The target is a bacterial DUF559 domain-containing protein.

Target sequence: MSALATRFLSLWKVAGGPELVAEHAFHPTRKWRFDFACKAARCAIELDGGAFLQFGGRHGRGMGMVKDCEKYRAAADLGWRIWRFTTKCITTEAVAMTAQSFRMAIKERKK

Starting minibinder sequence: MTYRERLLEVFQEWAAMSDEELDPEFLAFIVRNYPLSPRNRREFERAIREGDPGAGRAAILAVVRELQ

In silico complex, binder last:
């Protein structure tokens, strides 16, 4: 397990986040996977440990990577909500807010 | 599980990590993200400065004792 995942999961546990499945395959034919998923919520977590490696200015807005765009569009079409975390975003507050969003999603889906 | 119980479980898991995993960056992550008493914070900061995973583990175990 990567150092990034270890940090995220520890904050998730403290926040009382619902159970997550690692490396969840979500697509019927493509090899895409989420770093973590909660099926009950239909919500997923993507950890991006490489965000600082691609700082090259306006053209290097790597946030628009073509491959990631296709994956996330497909996930949206399949009804998934995705929260992405960079190294700097893995904080107590951000993870706690996300854990609460997952709990609310579970509650909404049980209706 | 209560907040206290979840926090205890997490610190216990950290106490069991390898010396390689208890590097200064990880210890700094703990200091940034978890409520530590001034005394406990000082022990973590010392372990970070010295690059001493044994001191880091000891600081973690001190938190475990306080939570039990």
């Amino acid at each position: 397990m990567s150092a990034l995942a270890t940090r995220f999961l520890s904050l998730w546990k403290v926040a009382g986040g619902p159970e997550l499945v690692a490396e969840h395959a979500f697509h019927p034919t493509r090899k895409w996977r989420f770093d973590f998923a909660c099926k009950a919520a239909r919500c997923a977590i993507e950890l991006d440990g490489g965000a600082f490696l691609q700082f090259g200015g306006r053209h290097g807005r790597g946030m628009g990577m073509v491959k990631d765009c296709e994956k996330y569009r497909a996930a949206a079409d399949l009804g998934w909500r995705i929260w992405r975390f960079t190294t700097k975003c893995i904080t107590t507050e951000a993870v706690a807010m996300t854990a609460q969003s997952f709990r609310m999603a579970i509650k909404e889906r049980k209706k | 599980m209560t907040y206290r119980e979840r926090l205890l479980e997490v610190f216990q898991e950290w106490a069991a990590m390898s010396d390689e995993e208890l590097d200064p960056e990880f210890l700094a992550f703990i200091v940034r993200n978890y409520p530590l008493s001034p005394r406990n914070r000082r022990e973590f900061e010392r372990a970070i400065r010295e690059g001493d995973p044994g001191a880091g583990r000891a600081a973690i175990l001190a938190v475990v004792r306080e939570l039990q």

All structures here are models, and calculation rather than experiment decides whether a substitution strengthens, weakens or maintains binding.

## Mutant 1

F29, in the binder's second helix, rests against target R7 and L11. What does F29Q do?

Prediction: Predicted affinity falls sharply, and no reliable bound arrangement emerges. A polar amide is probably a poor replacement for a ring that covers leucine and the hydrocarbon stem of arginine.

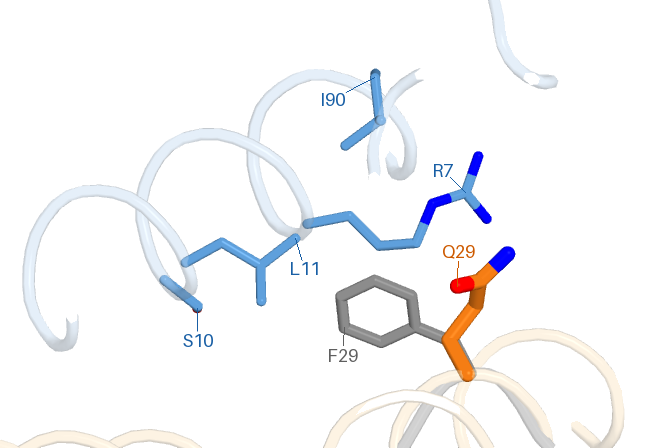
F29Q beside target R7, S10, L11 and I90, with the old side chain gray, the new one orange and target residues blue. Each close-up shows one of several predicted models, with close polar atoms joined by dashes; only those that persist from model to model count as bonds in the text.

## Mutant 2

Binder E13, in the first helix, forms a salt bridge with target K13, while F26, in the second, touches target R7. How does E13D+F26M compare?

Prediction: The calculation strongly favors it, and it becomes the parent. D13 keeps the salt bridge, M26 still meets R7, and binder R32 no longer lies near that like-charged target residue. Less repulsion may contribute, but neither substitution can be credited alone.

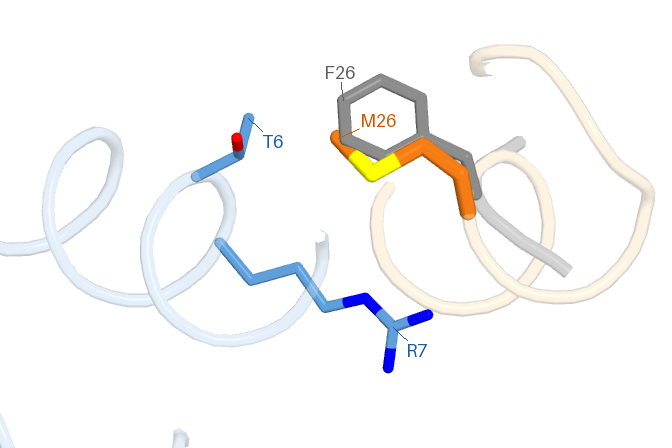
F26M with target T6 and R7.

## Mutant 3

Near F29 and its contacts with target R7 and L11, binder N33 touches L11 and hydrogen-bonds to target T92. What follows from F29L+N33R?

Prediction: The pair is expected to hurt badly, leaving the binding mode uncertain. Leucine offers less surface than phenylalanine, and arginine may be too long for the site by T92. Either could be responsible.

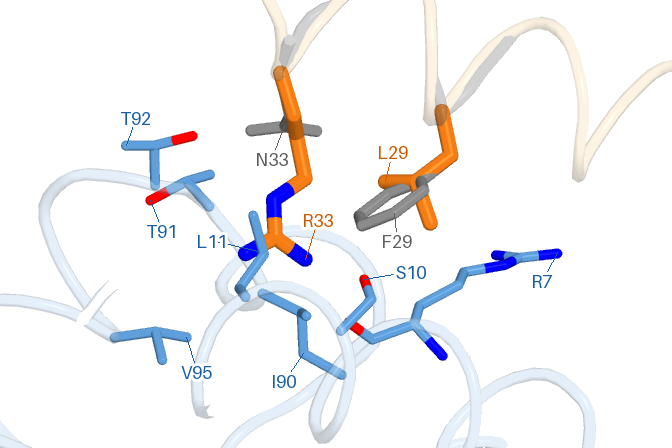
F29L+N33R overlaid on the parent's pose, near target R7, L11, T91 and T92.

## Mutant 4

R6, in the binder's first helix, hydrogen-bonds to the backbone of target K13 and V14 and lies against both and G16. What is the effect of R6Q?

Prediction: It is predicted to destabilize the complex severely, and the model cannot place the binder with confidence. These target residues lie where a helix ends and exposes its carbonyl oxygens. Arginine likely caps them in a way that shorter, neutral glutamine cannot.

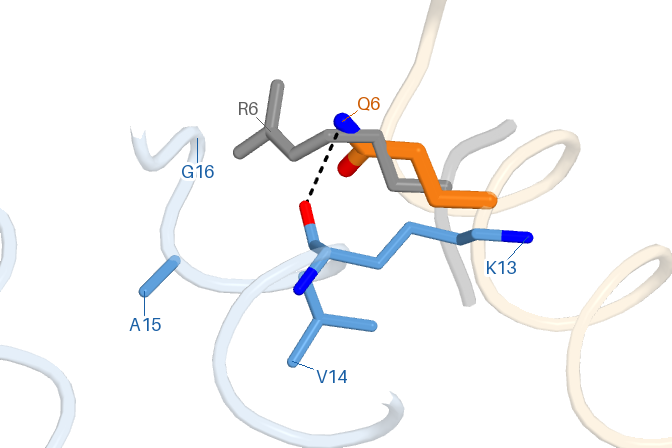
R6Q with target K13, V14, A15 and G16.

## Mutant 5

Binder N33 contacts target L11 and T92, whereas D52, in a loop, has no lasting contact with the target. How does N33Q+D52S fare?

Prediction: Predicted affinity rises, and this is the new parent. Q33 gives up L11 and the bond to the T92 side chain, but keeps the backbone bonds and reaches target T91. Binder M26 also gains target T6. The longer amide may fit better, although S52, still away from the target, could contribute indirectly.

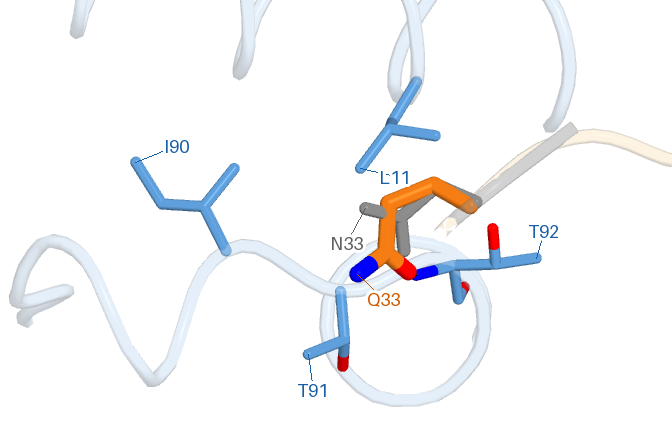
N33Q with target L11, I90, T91 and T92.

## Mutant 6

Binder R6 bonds to the backbone of target K13 and V14, and D13 pairs with the charge of K13. What happens with R6E+D13W?

Prediction: The calculation heavily disfavors it and finds no dependable pose. Glutamate cannot donate hydrogen bonds to carbonyls, and tryptophan cannot form a salt bridge, so both polar attachments are presumably lost.

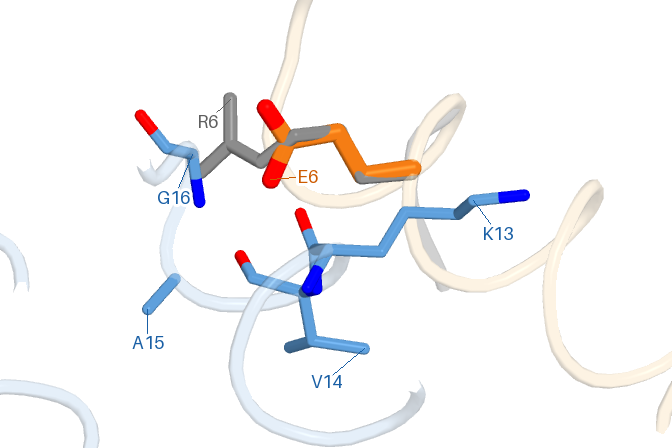
R6E overlaid on the parent's pose, near target K13, V14 and G16.

## Mutant 7

V10, in the binder's first helix, nestles among target S10, K13 and V14. Y34, in a binder loop, hydrogen-bonds to target S10 and the backbone of S10 and L11, and touches L11 and V14. What does V10L+Y34A do?

Prediction: Predicted affinity drops steeply, with no trustworthy complex to inspect. Alanine removes both the ring and the hydroxyl, a plausible cause, and leucine may also crowd valine's site.

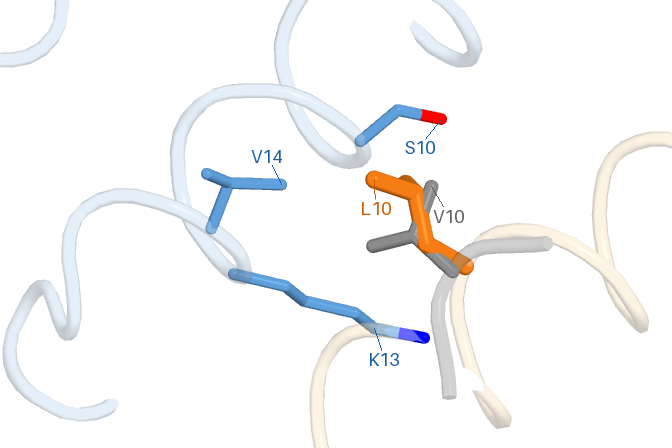
V10L with target S10, K13 and V14.

## Mutant 8

Binder R6 and Y34 both bond to the target backbone, and they share a contact with target V14. How does R6W+Y34I compare?

Prediction: This pair is expected to hurt greatly, and its placement is unresolved. Both new side chains are hydrophobic, but that apparently does not make up for losing the hydrogen bonds of arginine and tyrosine.

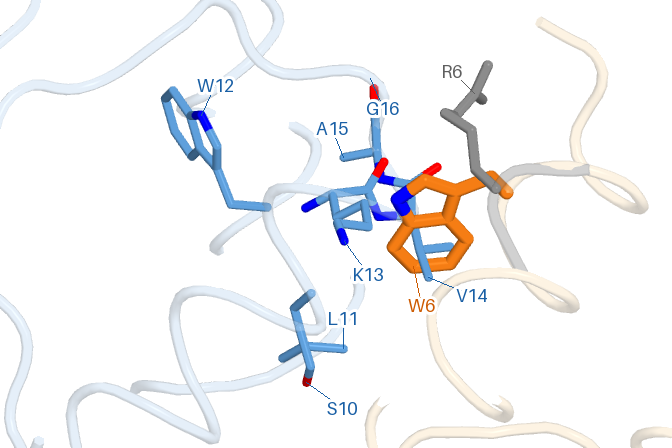
R6W overlaid on the parent's pose, along target residues S10 to G16.

## Mutant 9

W14, in the binder's first helix, leans on target S10. What is the effect of W14F?

Prediction: It is expected to help and is carried forward. F14 keeps the S10 contact, and binder Q33 now touches target L11. The smaller ring may let the surrounding residues settle more closely.

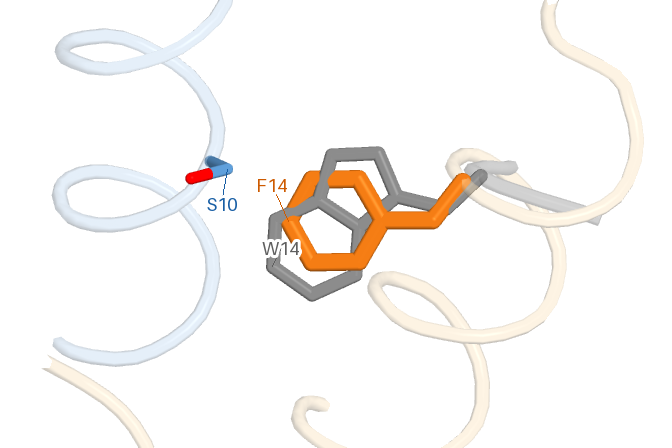
W14F with target S10.

## Mutant 10

Binder R6 holds the backbone of target K13 and V14, while Q33 touches target L11 and T91 and hydrogen-bonds to T92. What follows from R6I+Q33R?

Prediction: The mutant is strongly disfavored by the calculation and has no convincing docked structure. Isoleucine's side chain cannot hydrogen-bond, which may be explanation enough. Arginine at position 33 again appears in a weaker pair, but its own effect remains unknown.

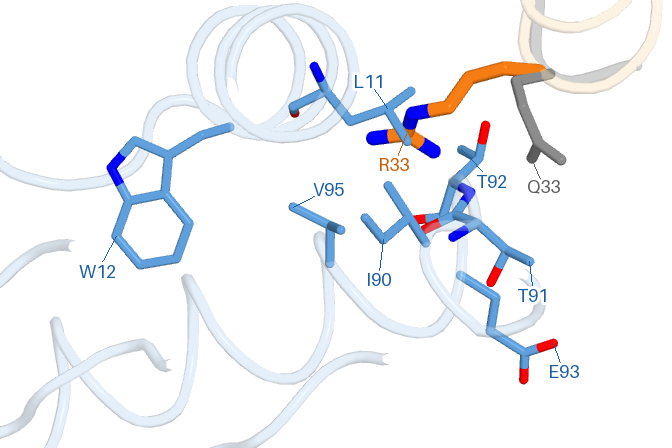
Q33R overlaid on the parent's pose, near target L11, T91 and T92.

## Mutant 11

E9, in the binder's first helix, only grazes target K13 in this parent. Binder Y34 bonds to target S10 and L11 and lies against both and V14. How does E9N+Y34W fare?

Prediction: Predicted affinity falls. N9 makes no persistent contact, and W34 retains L11 and V14 but loses the hydrogen bonds. Binder M26 gains target A3, while Q33 loses its contact with target T91. The missing tyrosine hydroxyl is a likely cause.

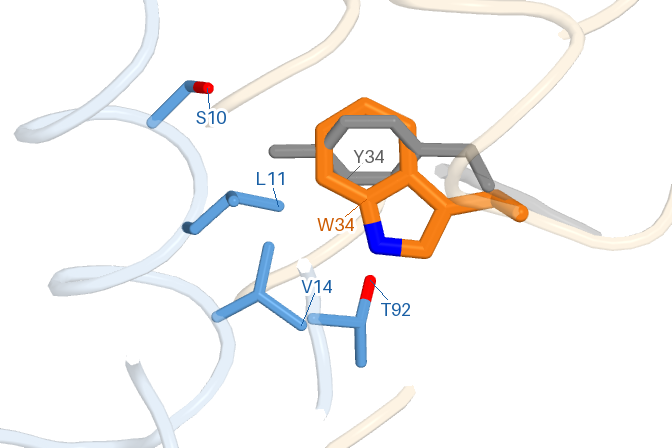
Y34W with target S10, L11, V14 and T92.

## Mutant 12

With E9 left in place, what does Y34W alone do to the binder position that bonds to target S10 and L11?

Prediction: It is predicted to destabilize the complex substantially. W34 touches target S10, L11 and V14, yet makes none of tyrosine's hydrogen bonds, suggesting that aromatic bulk is not enough. The contacts do not explain why the loss is milder alongside E9N.

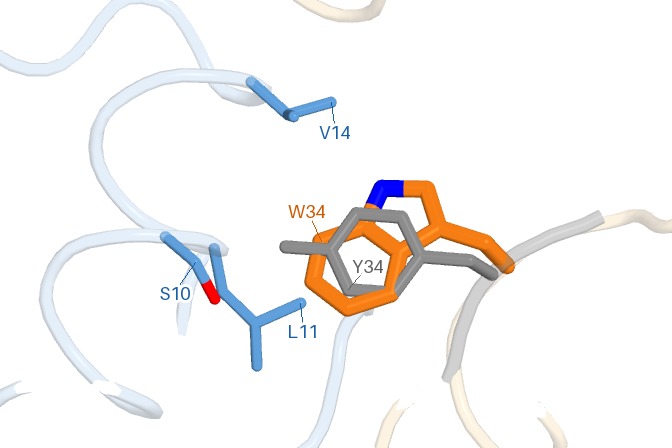
Y34W with target S10, L11 and V14.

## Mutant 13

E25, in the binder's second helix, forms a salt bridge with target R7. What happens with E25Y?

Prediction: Predicted affinity is essentially unchanged, and the parent stays. Y25 only brushes R7. The salt bridge may be worth little because water competes for both charges.

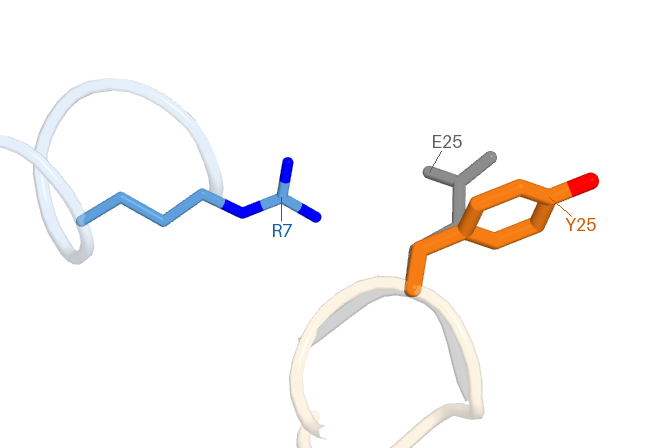
E25Y with target R7.

## Mutant 14

Binder V10 meets target S10, K13 and V14, and F14 also touches S10. How does V10L+F14K compare?

Prediction: The pair is expected to hurt considerably, and no credible pose is found. Leucine may be too large, while lysine trades a ring for a positive charge near an already basic target surface. Their effects cannot be separated.

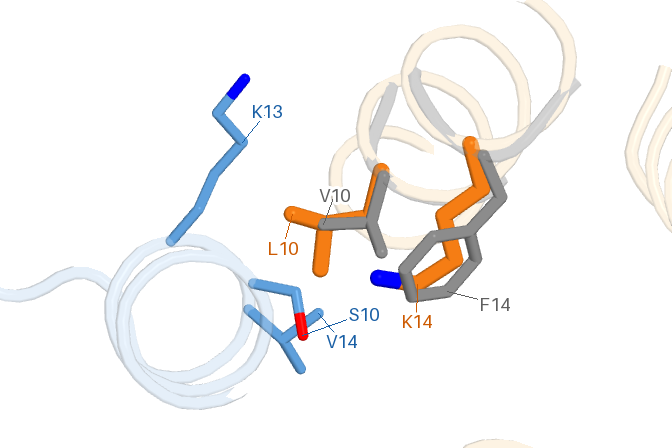
V10L+F14K overlaid on the parent's pose, near target S10, K13 and V14.

## Mutant 15

Binder R6 bonds to the backbone of target K13 and V14, and F14 rests on target S10. What does R6L+F14W do?

Prediction: Predicted affinity falls a long way, and the model is unsure where the binder sits. Tryptophan at position 14 was less favorable earlier but compatible with a defined complex, so the loss of arginine's hydrogen bonds is probably the main cause.

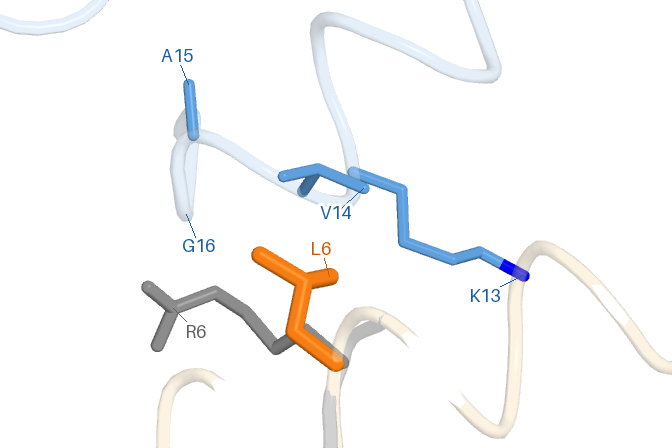
R6L overlaid on the parent's pose, near target K13, V14 and G16.

## Mutant 16

Binder E25 pairs with target R7. What is the effect of E25A?

Prediction: The calculation is about neutral, so the parent is retained. A25 has only marginal contact with R7. With both a large and a small uncharged residue tolerated, this salt bridge looks dispensable.

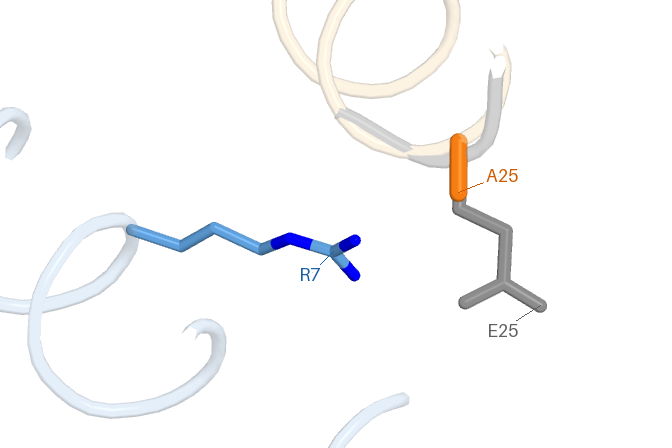
E25A with target R7.

## Mutant 17

Binder V10 contacts target S10, K13 and V14, with F14 also against S10. How does V10T+F14Y fare?

Prediction: Predicted affinity holds roughly level, and the pair is not adopted. T10 keeps S10 and V14 but loses K13. Y14 gains a hydrogen bond to target S10, while binder Y34 loses its bonds to that residue and M26 loses target T6. Threonine resembles valine in shape, and the new hydrogen bond may simply offset the losses.

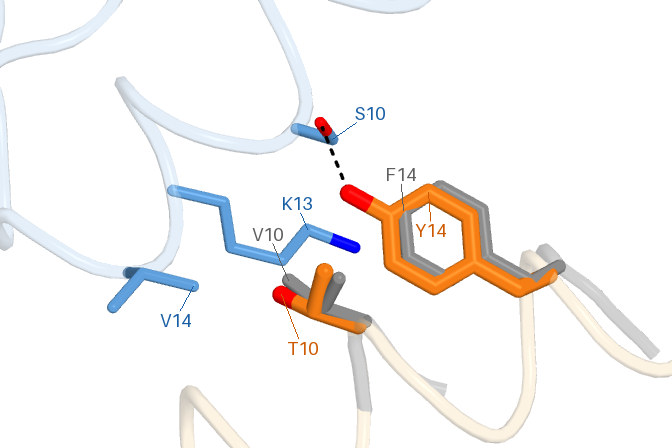
V10T+F14Y with target S10, K13 and V14.

## What the target favors

The best design is mutant 9, which carries E13D+W14F+F26M+N33Q+D52S. The calculation favors it strongly over the start and models its interface with confidence.

Final minibinder sequence: MTYRERLLEVFQDFAAMSDEELDPEMLAFIVRQYPLSPRNRREFERAIREGSPGAGRAAILAVVRELQ

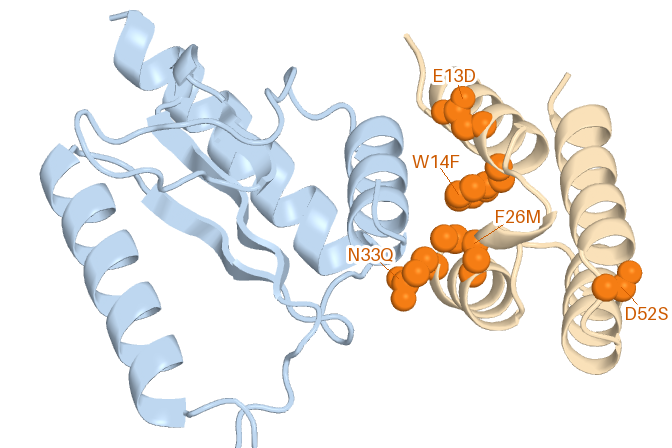
The final complex, with the target pale blue, the binder pale orange and side chains that differ from the start as orange spheres.

The predictions favor a binder that covers target R7, L11 and V14 while hydrogen-bonding to the nearby backbone. Single substitutions give the clearest support to three binder positions: arginine at 6 for the backbone of target K13 and V14, phenylalanine at 29 against target R7 and L11, and tyrosine at 34 for its ring and its bonds to target S10 and L11. At binder position 14, phenylalanine is preferred to tryptophan.

Evidence from paired substitutions is less direct. It supports a small branched residue at binder position 10, aspartate at 13 facing target K13, methionine at 26 beside target T6 and R7, and an amide at 33 for target T92, with glutamine in the best design. Position 25 can give up its charge at little predicted cost.

The calculations argue against replacing binder R6, F29 or Y34, even with related side chains. Leucine at 10, lysine at 14 and arginine at 33 also warrant caution, though each appears only in a disfavored pair.